# Reading the interface of a minibinder for receptor-transporting protein 4-like

We start with a helical minibinder of 88 residues, set against receptor-transporting protein 4-like from ray-finned fish (Actinopteri). Every structure and binding outcome we discuss is computed, and none has been measured.

The target sequence, possibly one domain of the protein: MLNQEWISIFQSKICDLNKGHRWWIEFDNSIEVDQQAAGWQQYIRKAFAWFSCTMCRNTWASAQVPVVFHMQLNQAQGQGTVKVRWYKQKCRKCQNANFEEPQIKRDNVEVLLDKLMEKILSKCYNENTGEKNRSFYVEGEREGPHEKAHCEACFKGICQRTT

The starting binder: VSDDEFFRVIAGEEGADRFSERVLRLLEQAVREVPIDDPEDRAFLRRLLARRDDPRARRALQTFREASEIESAEDMARELLAIRRSMQ

Here is the predicted structure of the unmutated complex.
Amino acid sequence: MLNQEWISIFQSKICDLNKGHRWWIEFDNSIEVDQQAAGWQQYIRKAFAWFSCTMCRNTWASAQVPVVFHMQLNQAQGQGTVKVRWYKQKCRKCQNANFEEPQIKRDNVEVLLDKLMEKILSKCYNENTGEKNRSFYVEGEREGPHEKAHCEACFKGICQRTT
Amino acid sequence: VSDDEFFRVIAGEEGADRFSERVLRLLEQAVREVPIDDPEDRAFLRRLLARRDDPRARRALQTFREASEIESAEDMARELLAIRRSMQ
Repeated sequence: MLNQEWISIFQSKICDLNKGHRWWIEFDNSIEVDQQAAGWQQYIRKAFAWFSCTMCRNTWASAQVPVVFHMQLNQAQGQGTVKVRWYKQKCRKCQNANFEEPQIKRDNVEVLLDKLMEKILSKCYNENTGEKNRSFYVEGEREGPHEKAHCEACFKGICQRTT
Repeated sequence: VSDDEFFRVIAGEEGADRFSERVLRLLEQAVREVPIDDPEDRAFLRRLLARRDDPRARRALQTFREASEIESAEDMARELLAIRRSMQ
């Protein structure tokens, strides 16, 4: 479930687009990269988040937490829906650690949802804001030592996806 | 939080294998051209730019730019400062 902070920030930003359509955002752990339903758009990026281990007192931060948005504007009904999910990480200090939920703080939610508004305009309304942000994305350019067993996204084979 | 820790966090566990000078140009533009009212925020970005010859800092900045899809100096400043505030 999305907390009220996400919903409030989303509603404020979507209202500022001034499109007159009703929009809703919800957490949906069933969405997956490249599996959007017909008529849905996708936006994927990495976000900054904090994690706390429920088994010990370890905490850590990462700017590499994948977040997936699926968005649809139903023009006939004048309604838009955003579905969002994020991926979990495990503590590196515990042998039997749980996958922990990312904690994305307000300033980072603000930035993430600002970019989401740009993508809603471009992908759902065919409007290019800024124009200089739609050049390209290069998959698979990065490779490095990475403990994939501690990363839900890498376990699912989507760790390097953006766009 | 130290600047070294900041670089470690924005790179995560994997560093970029490749580097583009564009990331440094965006950071330089952010320092020179983006209106940043808070002098501590400006000083922070200047400290990051001062590390441009450090291979670890370069790699961390490149990894971060790619992960966050940063293509403008304004986004570079805003994204980096949001992370700094979250680490406070």

The binder's helix 5 lies along a target helix bearing D107, N108, V111 and K115, and reaches the target's aromatic F48 and W50. Helix 4 meets a target strand at R45 and K46. Helix 1 touches the target's F48, A63 and Q64, and the loop after it reaches R92.

This design is our first baseline. Each candidate is made from the current baseline and compared with it.

## Helix 5 and the loop after helix 1

We begin with D75->P, which appears in the model to impair binding severely. The binder's D75 forms a salt bridge with the target's K115, while proline finds no lasting partner. The pose shifts, and contacts with the target's K46, N108 and V111 go too. Proline lacks both the charge and a backbone NH, so it may disturb the helix as well as the ion pair.

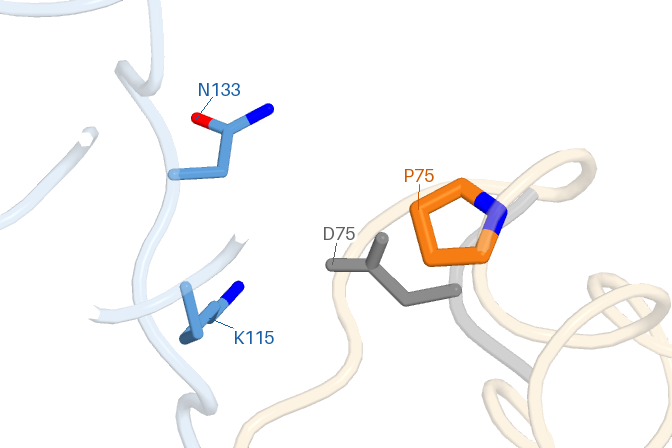
D75->P near the target's K115 and N133, with the old side chain gray, the new one orange and target residues blue. Throughout, dashed lines are the polar contacts of just the one model drawn; the text follows the consensus of the predictions, so the two can differ.

Next comes E13->W with I83->M, and the predicted verdict is far worse than the baseline. Tryptophan gives up the glutamate's salt bridge to the target's R92 and settles against P145 and H146. Methionine still rests on the target's F48, as isoleucine does, but the binder moves and loses hydrogen bonds to Q64 and N108. We cannot divide the blame between the mutations.

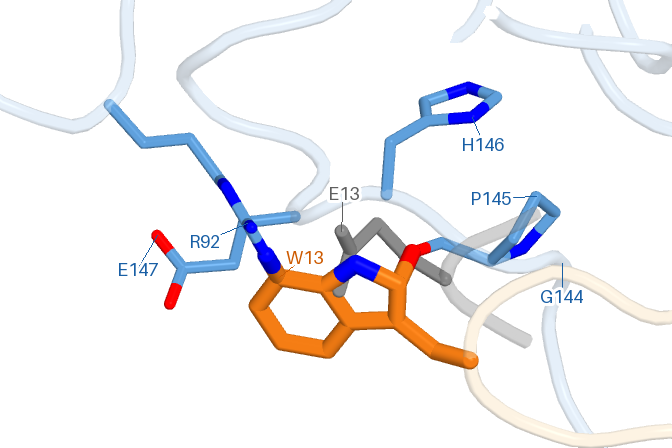
E13->W with the target's R92, P145 and H146.

Here E13->Y with R78->Q lowers predicted binding sharply. Tyrosine lies against the target's R92 and hydrogen-bonds to it, but offers no negative charge. In helix 5, glutamine only grazes the target's V111, which the longer arginine packs against. Either loss could matter.

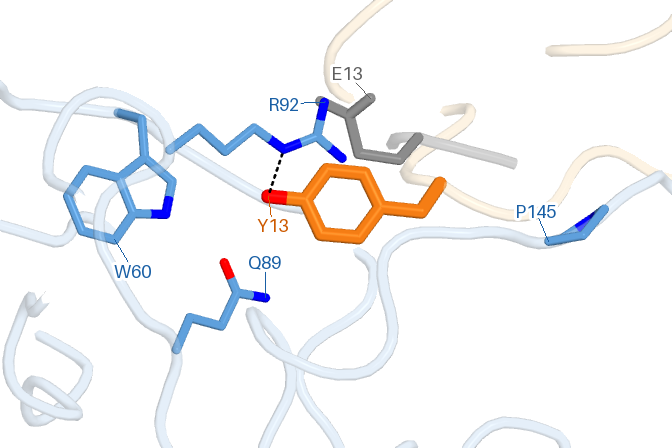
E13->Y among the target's W60, Q89, R92 and P145.

## Helix 4 and the loops

Provided S68->E and I83->R are present, the binder's hold is expected to loosen. Serine's hydrogen bond to the target's R45 disappears, and glutamate makes no stable contact in its place. Arginine still touches the target's F48, though it brings charge to a nonpolar contact. The pose shifts, and helix 1 trades the target's A61 and Q64 for F48 and W50.

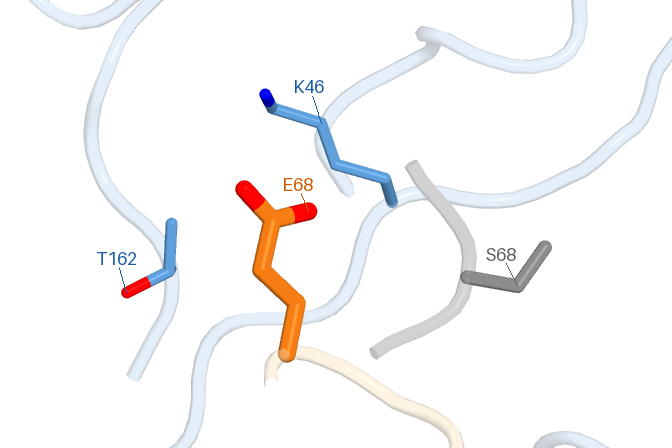
S68->E near the target's K46 and T162, with the old binder laid onto the new pose.

With E14->H in place, predicted binding stays about level. The loop glutamate's hydrogen bond to the target's Q160 gives way to a light touch on E143 and E147, and the pose shifts. That hydrogen bond seems dispensable.

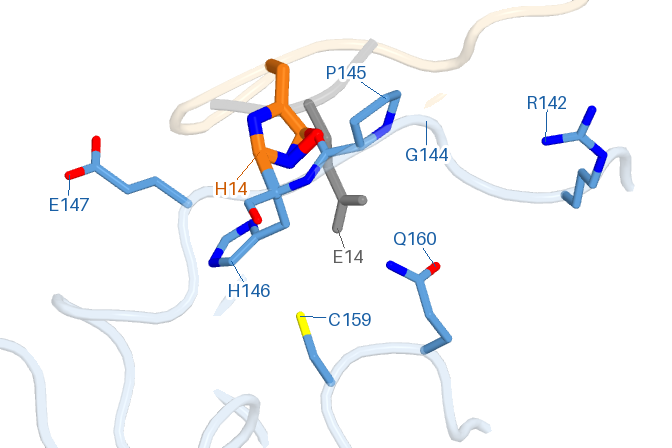
E14->H with the target's H146, E147 and Q160.

Now we model E14->T with G15->N, which appears to leave binding essentially unaffected. Threonine leaves the target's Q160 and brushes Q64, while asparagine loses glycine's faint contact with R142. This stretch of loop looks tolerant.

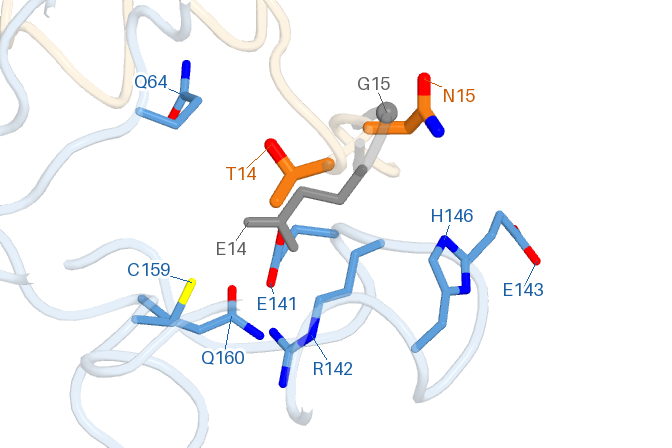
E14->T and G15->N near the target's Q64, R142 and Q160.

For A67->S with E71->Q, the prediction comes back worse. Alanine packs against the target's K46 and shares a backbone hydrogen bond with it, and serine keeps neither. Glutamine, like the glutamate before it, only skims the target loop around K132. The pose shifts and hydrogen bonds to the target's Q64 and N108 break. Losing the hold on the strand is a plausible cause, though neither mutation is tested alone. We are still on the starting design.

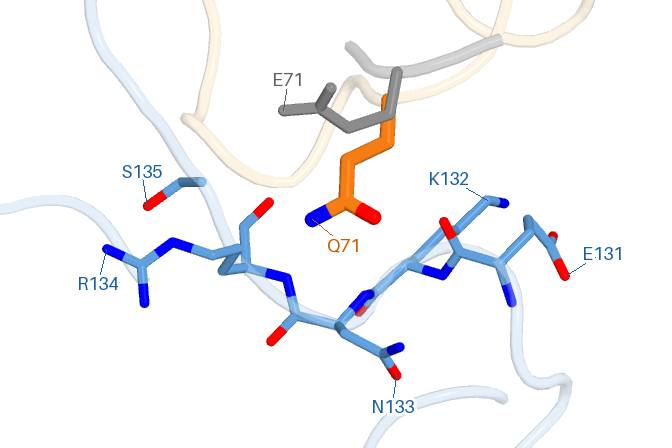
E71->Q beside the target's K132, N133, R134 and S135.

Here E13->D with E69->N raises predicted binding. Aspartate keeps the salt bridge to the target's R92 on a shorter side chain. Asparagine gives up a hydrogen bond to the target's T163 backbone and sits lightly near Y43, I44 and R45. Meanwhile, helix 1 gains packing on the target's S62 and A63. Unlike the aromatic replacements at position 13, aspartate preserves the charge, which may be why it fits. Both mutations enter the baseline.

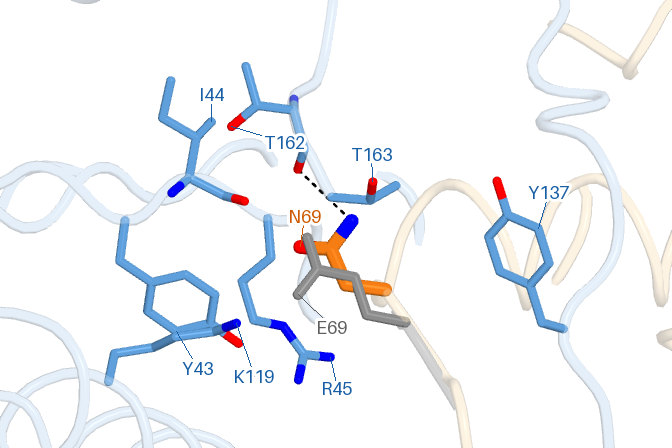
E69->N near the target's Y43, I44, R45 and T163.

Provided R65->Y is present, the modeled hold tightens, and this becomes the baseline. Neither side chain at this helix 4 position has a steady target contact. The change shows elsewhere: the binder's E71 now forms salt bridges with the target's K115 and K119, despite also approaching the acidic E118. The effect seems indirect, and the contacts do not tell us how it arises.

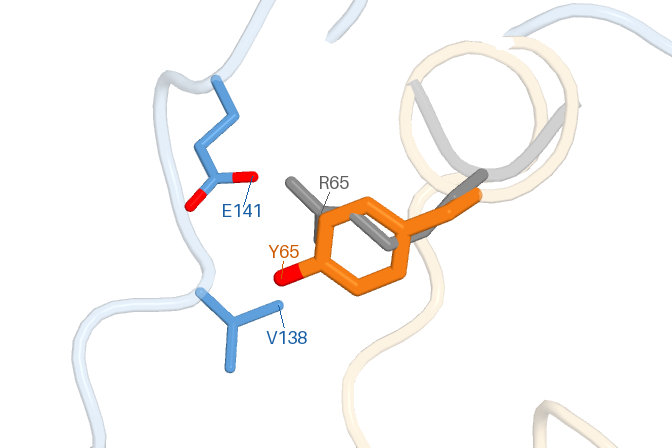
R65->Y with the target's V138 and E141.

With N69->E restoring the original residue, predicted binding falls, so we keep asparagine. Glutamate replaces a few glancing contacts with a salt bridge to the target's K119 and hydrogen bonds to T163. Those additions look favorable and do not explain the decline. More contacts need not mean a better design.

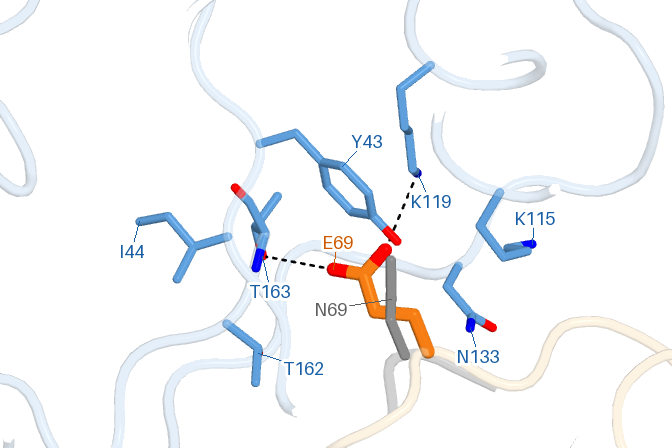
N69->E with the target's K115, K119, T162 and T163.

We then model E14->G with Y65->R, and the pair appears to impair binding. In this baseline the binder's E14 packs on the target's H146, which glycine hardly reaches. Arginine just brushes the target's Y137, the pose shifts, and the binder's E71 loses its bridge to K115. This partly reverses what tyrosine brought, so position 65 is a reasonable suspect. We keep neither mutation.

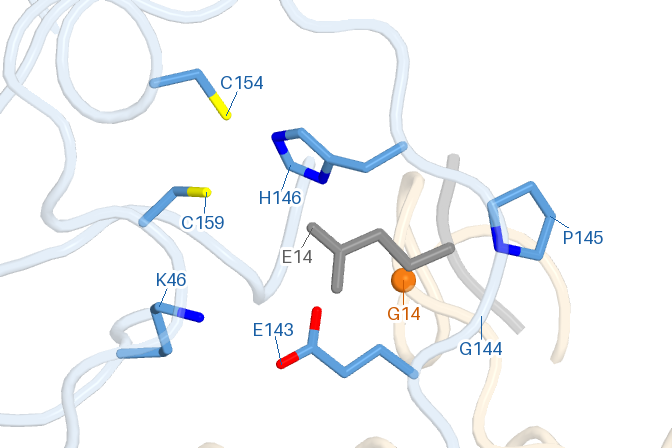
E14->G near the target's G144, P145 and H146.

## The target's strands and their surroundings

For E14->G with S68->Y, the predicted result is better, and both join the baseline. Glycine gives up the packing on the target's H146. At position 68, serine by now only grazes the target's R45 and K46. Tyrosine packs against K46, A47 and A63 and hydrogen-bonds to the backbone of F48 and A63.

A ring with a hydroxyl suits a site offering both packing surface and backbone partners. The pose shifts, and the binder's V9 lets go of the target's A61, S62 and A63, yet the candidate still comes out ahead. Tyrosine is the likelier source of the gain, although it is not tested alone.

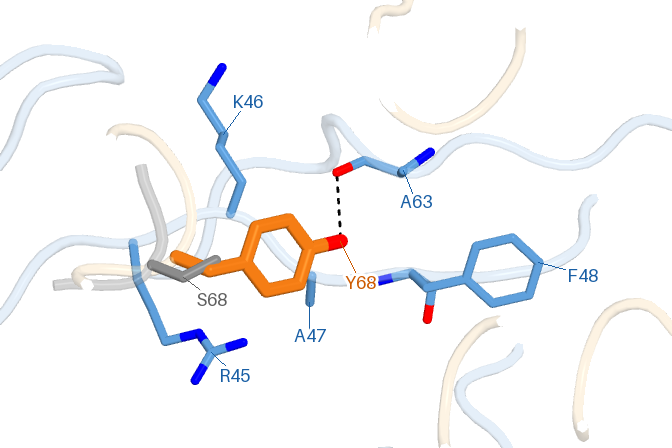
S68->Y among the target's K46, A47, F48 and A63.

Here E79->R with I83->L lowers predicted binding drastically. In the baseline, the binder's E79 pairs with the target's R45 and packs on V111, while I83 rests on F48. This candidate has no reliable pose, so we cannot describe new contacts. Putting arginine opposite arginine could be repulsive, and leucine's different branching may also contribute.

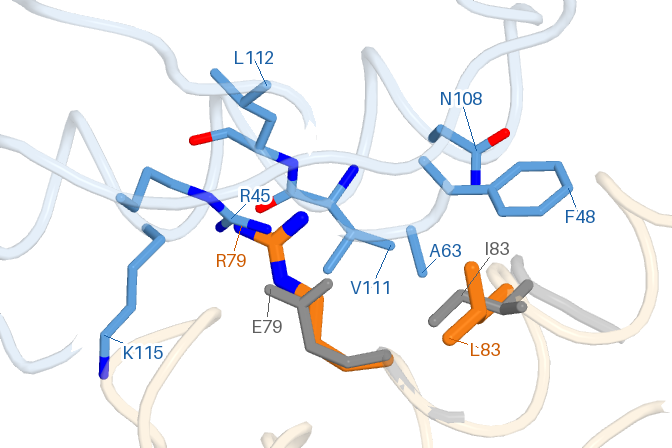
E79->R and I83->L near the target's R45, F48 and V111, with the candidate laid onto the earlier design's pose.

Provided N69->K is present, predicted binding roughly holds. Asparagine's light contacts give way to a hydrogen bond with the target's I44 backbone and a salt bridge with E141, and the pose shifts. Again, extra contacts from this position bring no clear benefit, and asparagine stays.

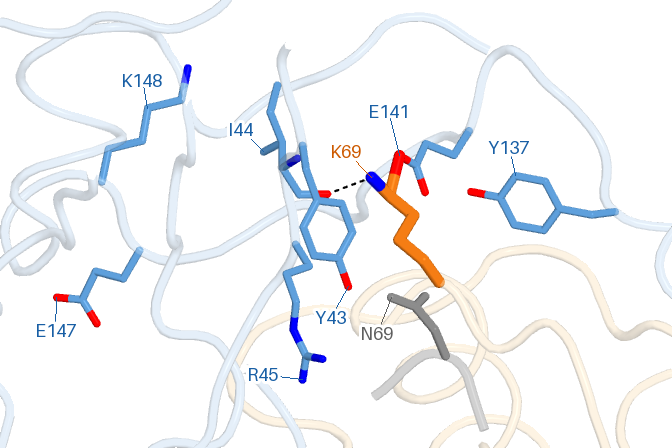
N69->K with the target's Y43, I44 and E141.

With T63->H and Y68->V in place, predicted binding falls steeply. Threonine only brushes the target's Q64, whereas histidine packs on W50. Valine touches the target's A61 and reproduces none of tyrosine's packing or hydrogen bonds. The binder adopts a different pose altogether. That fits an anchoring role for tyrosine, though histidine may share responsibility.

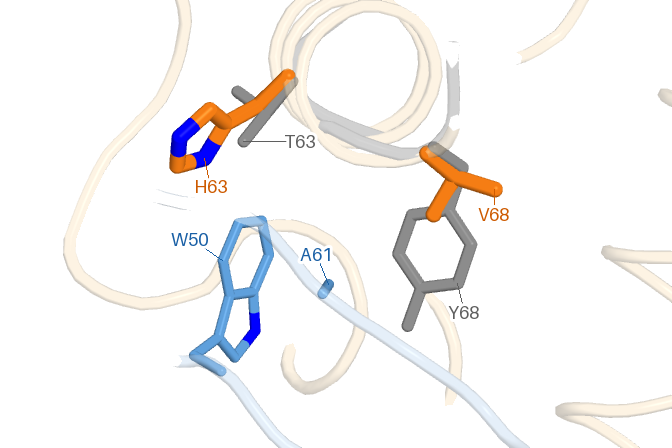
Y68->V and T63->H with the target's W50 and A61, with the old binder laid onto the new pose.

## The whole interface

The best design carries E13->D, E14->G, R65->Y, S68->Y and E69->N. It is predicted to bind far better than the start, and its modeled interface is confident.

Its sequence: VSDDEFFRVIAGDGGADRFSERVLRLLEQAVREVPIDDPEDRAFLRRLLARRDDPRARRALQTFYEAYNIESAEDMARELLAIRRSMQ

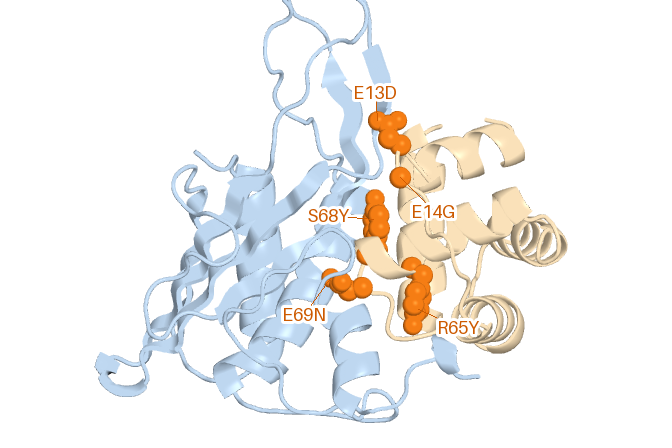
The final complex, with the target pale blue, the binder pale orange and side chains that differ from the start as orange spheres.

So what does this target want? Along its strands, the predictions favor a small alanine at binder position 67, backbone to backbone with the target's K46. Beside it, they favor tyrosine at 68, supplying both packing and hydrogen bonds. The binder's V9, I83 and M87 give the target's F48 nonpolar partners, while I10, A82 and S86 add hydrogen bonds. Every candidate that replaces I83 fares worse, though always alongside another mutation.

The predictions also favor acids facing the target's basic residues: D13 at R92, E71 at K115 and K119, D75 at K115, and E79 at R45. The binder's R78 complements the target's D114. Tyrosine at 65 seems to help indirectly, asparagine or lysine serves at 69, and position 14 is permissive.

The models argue against proline at 75 and a return to glutamate at 69. With less certainty, since these mutations come in pairs, they also discourage aromatics at 13, a positive charge at 79, and giving up A67 or Y68.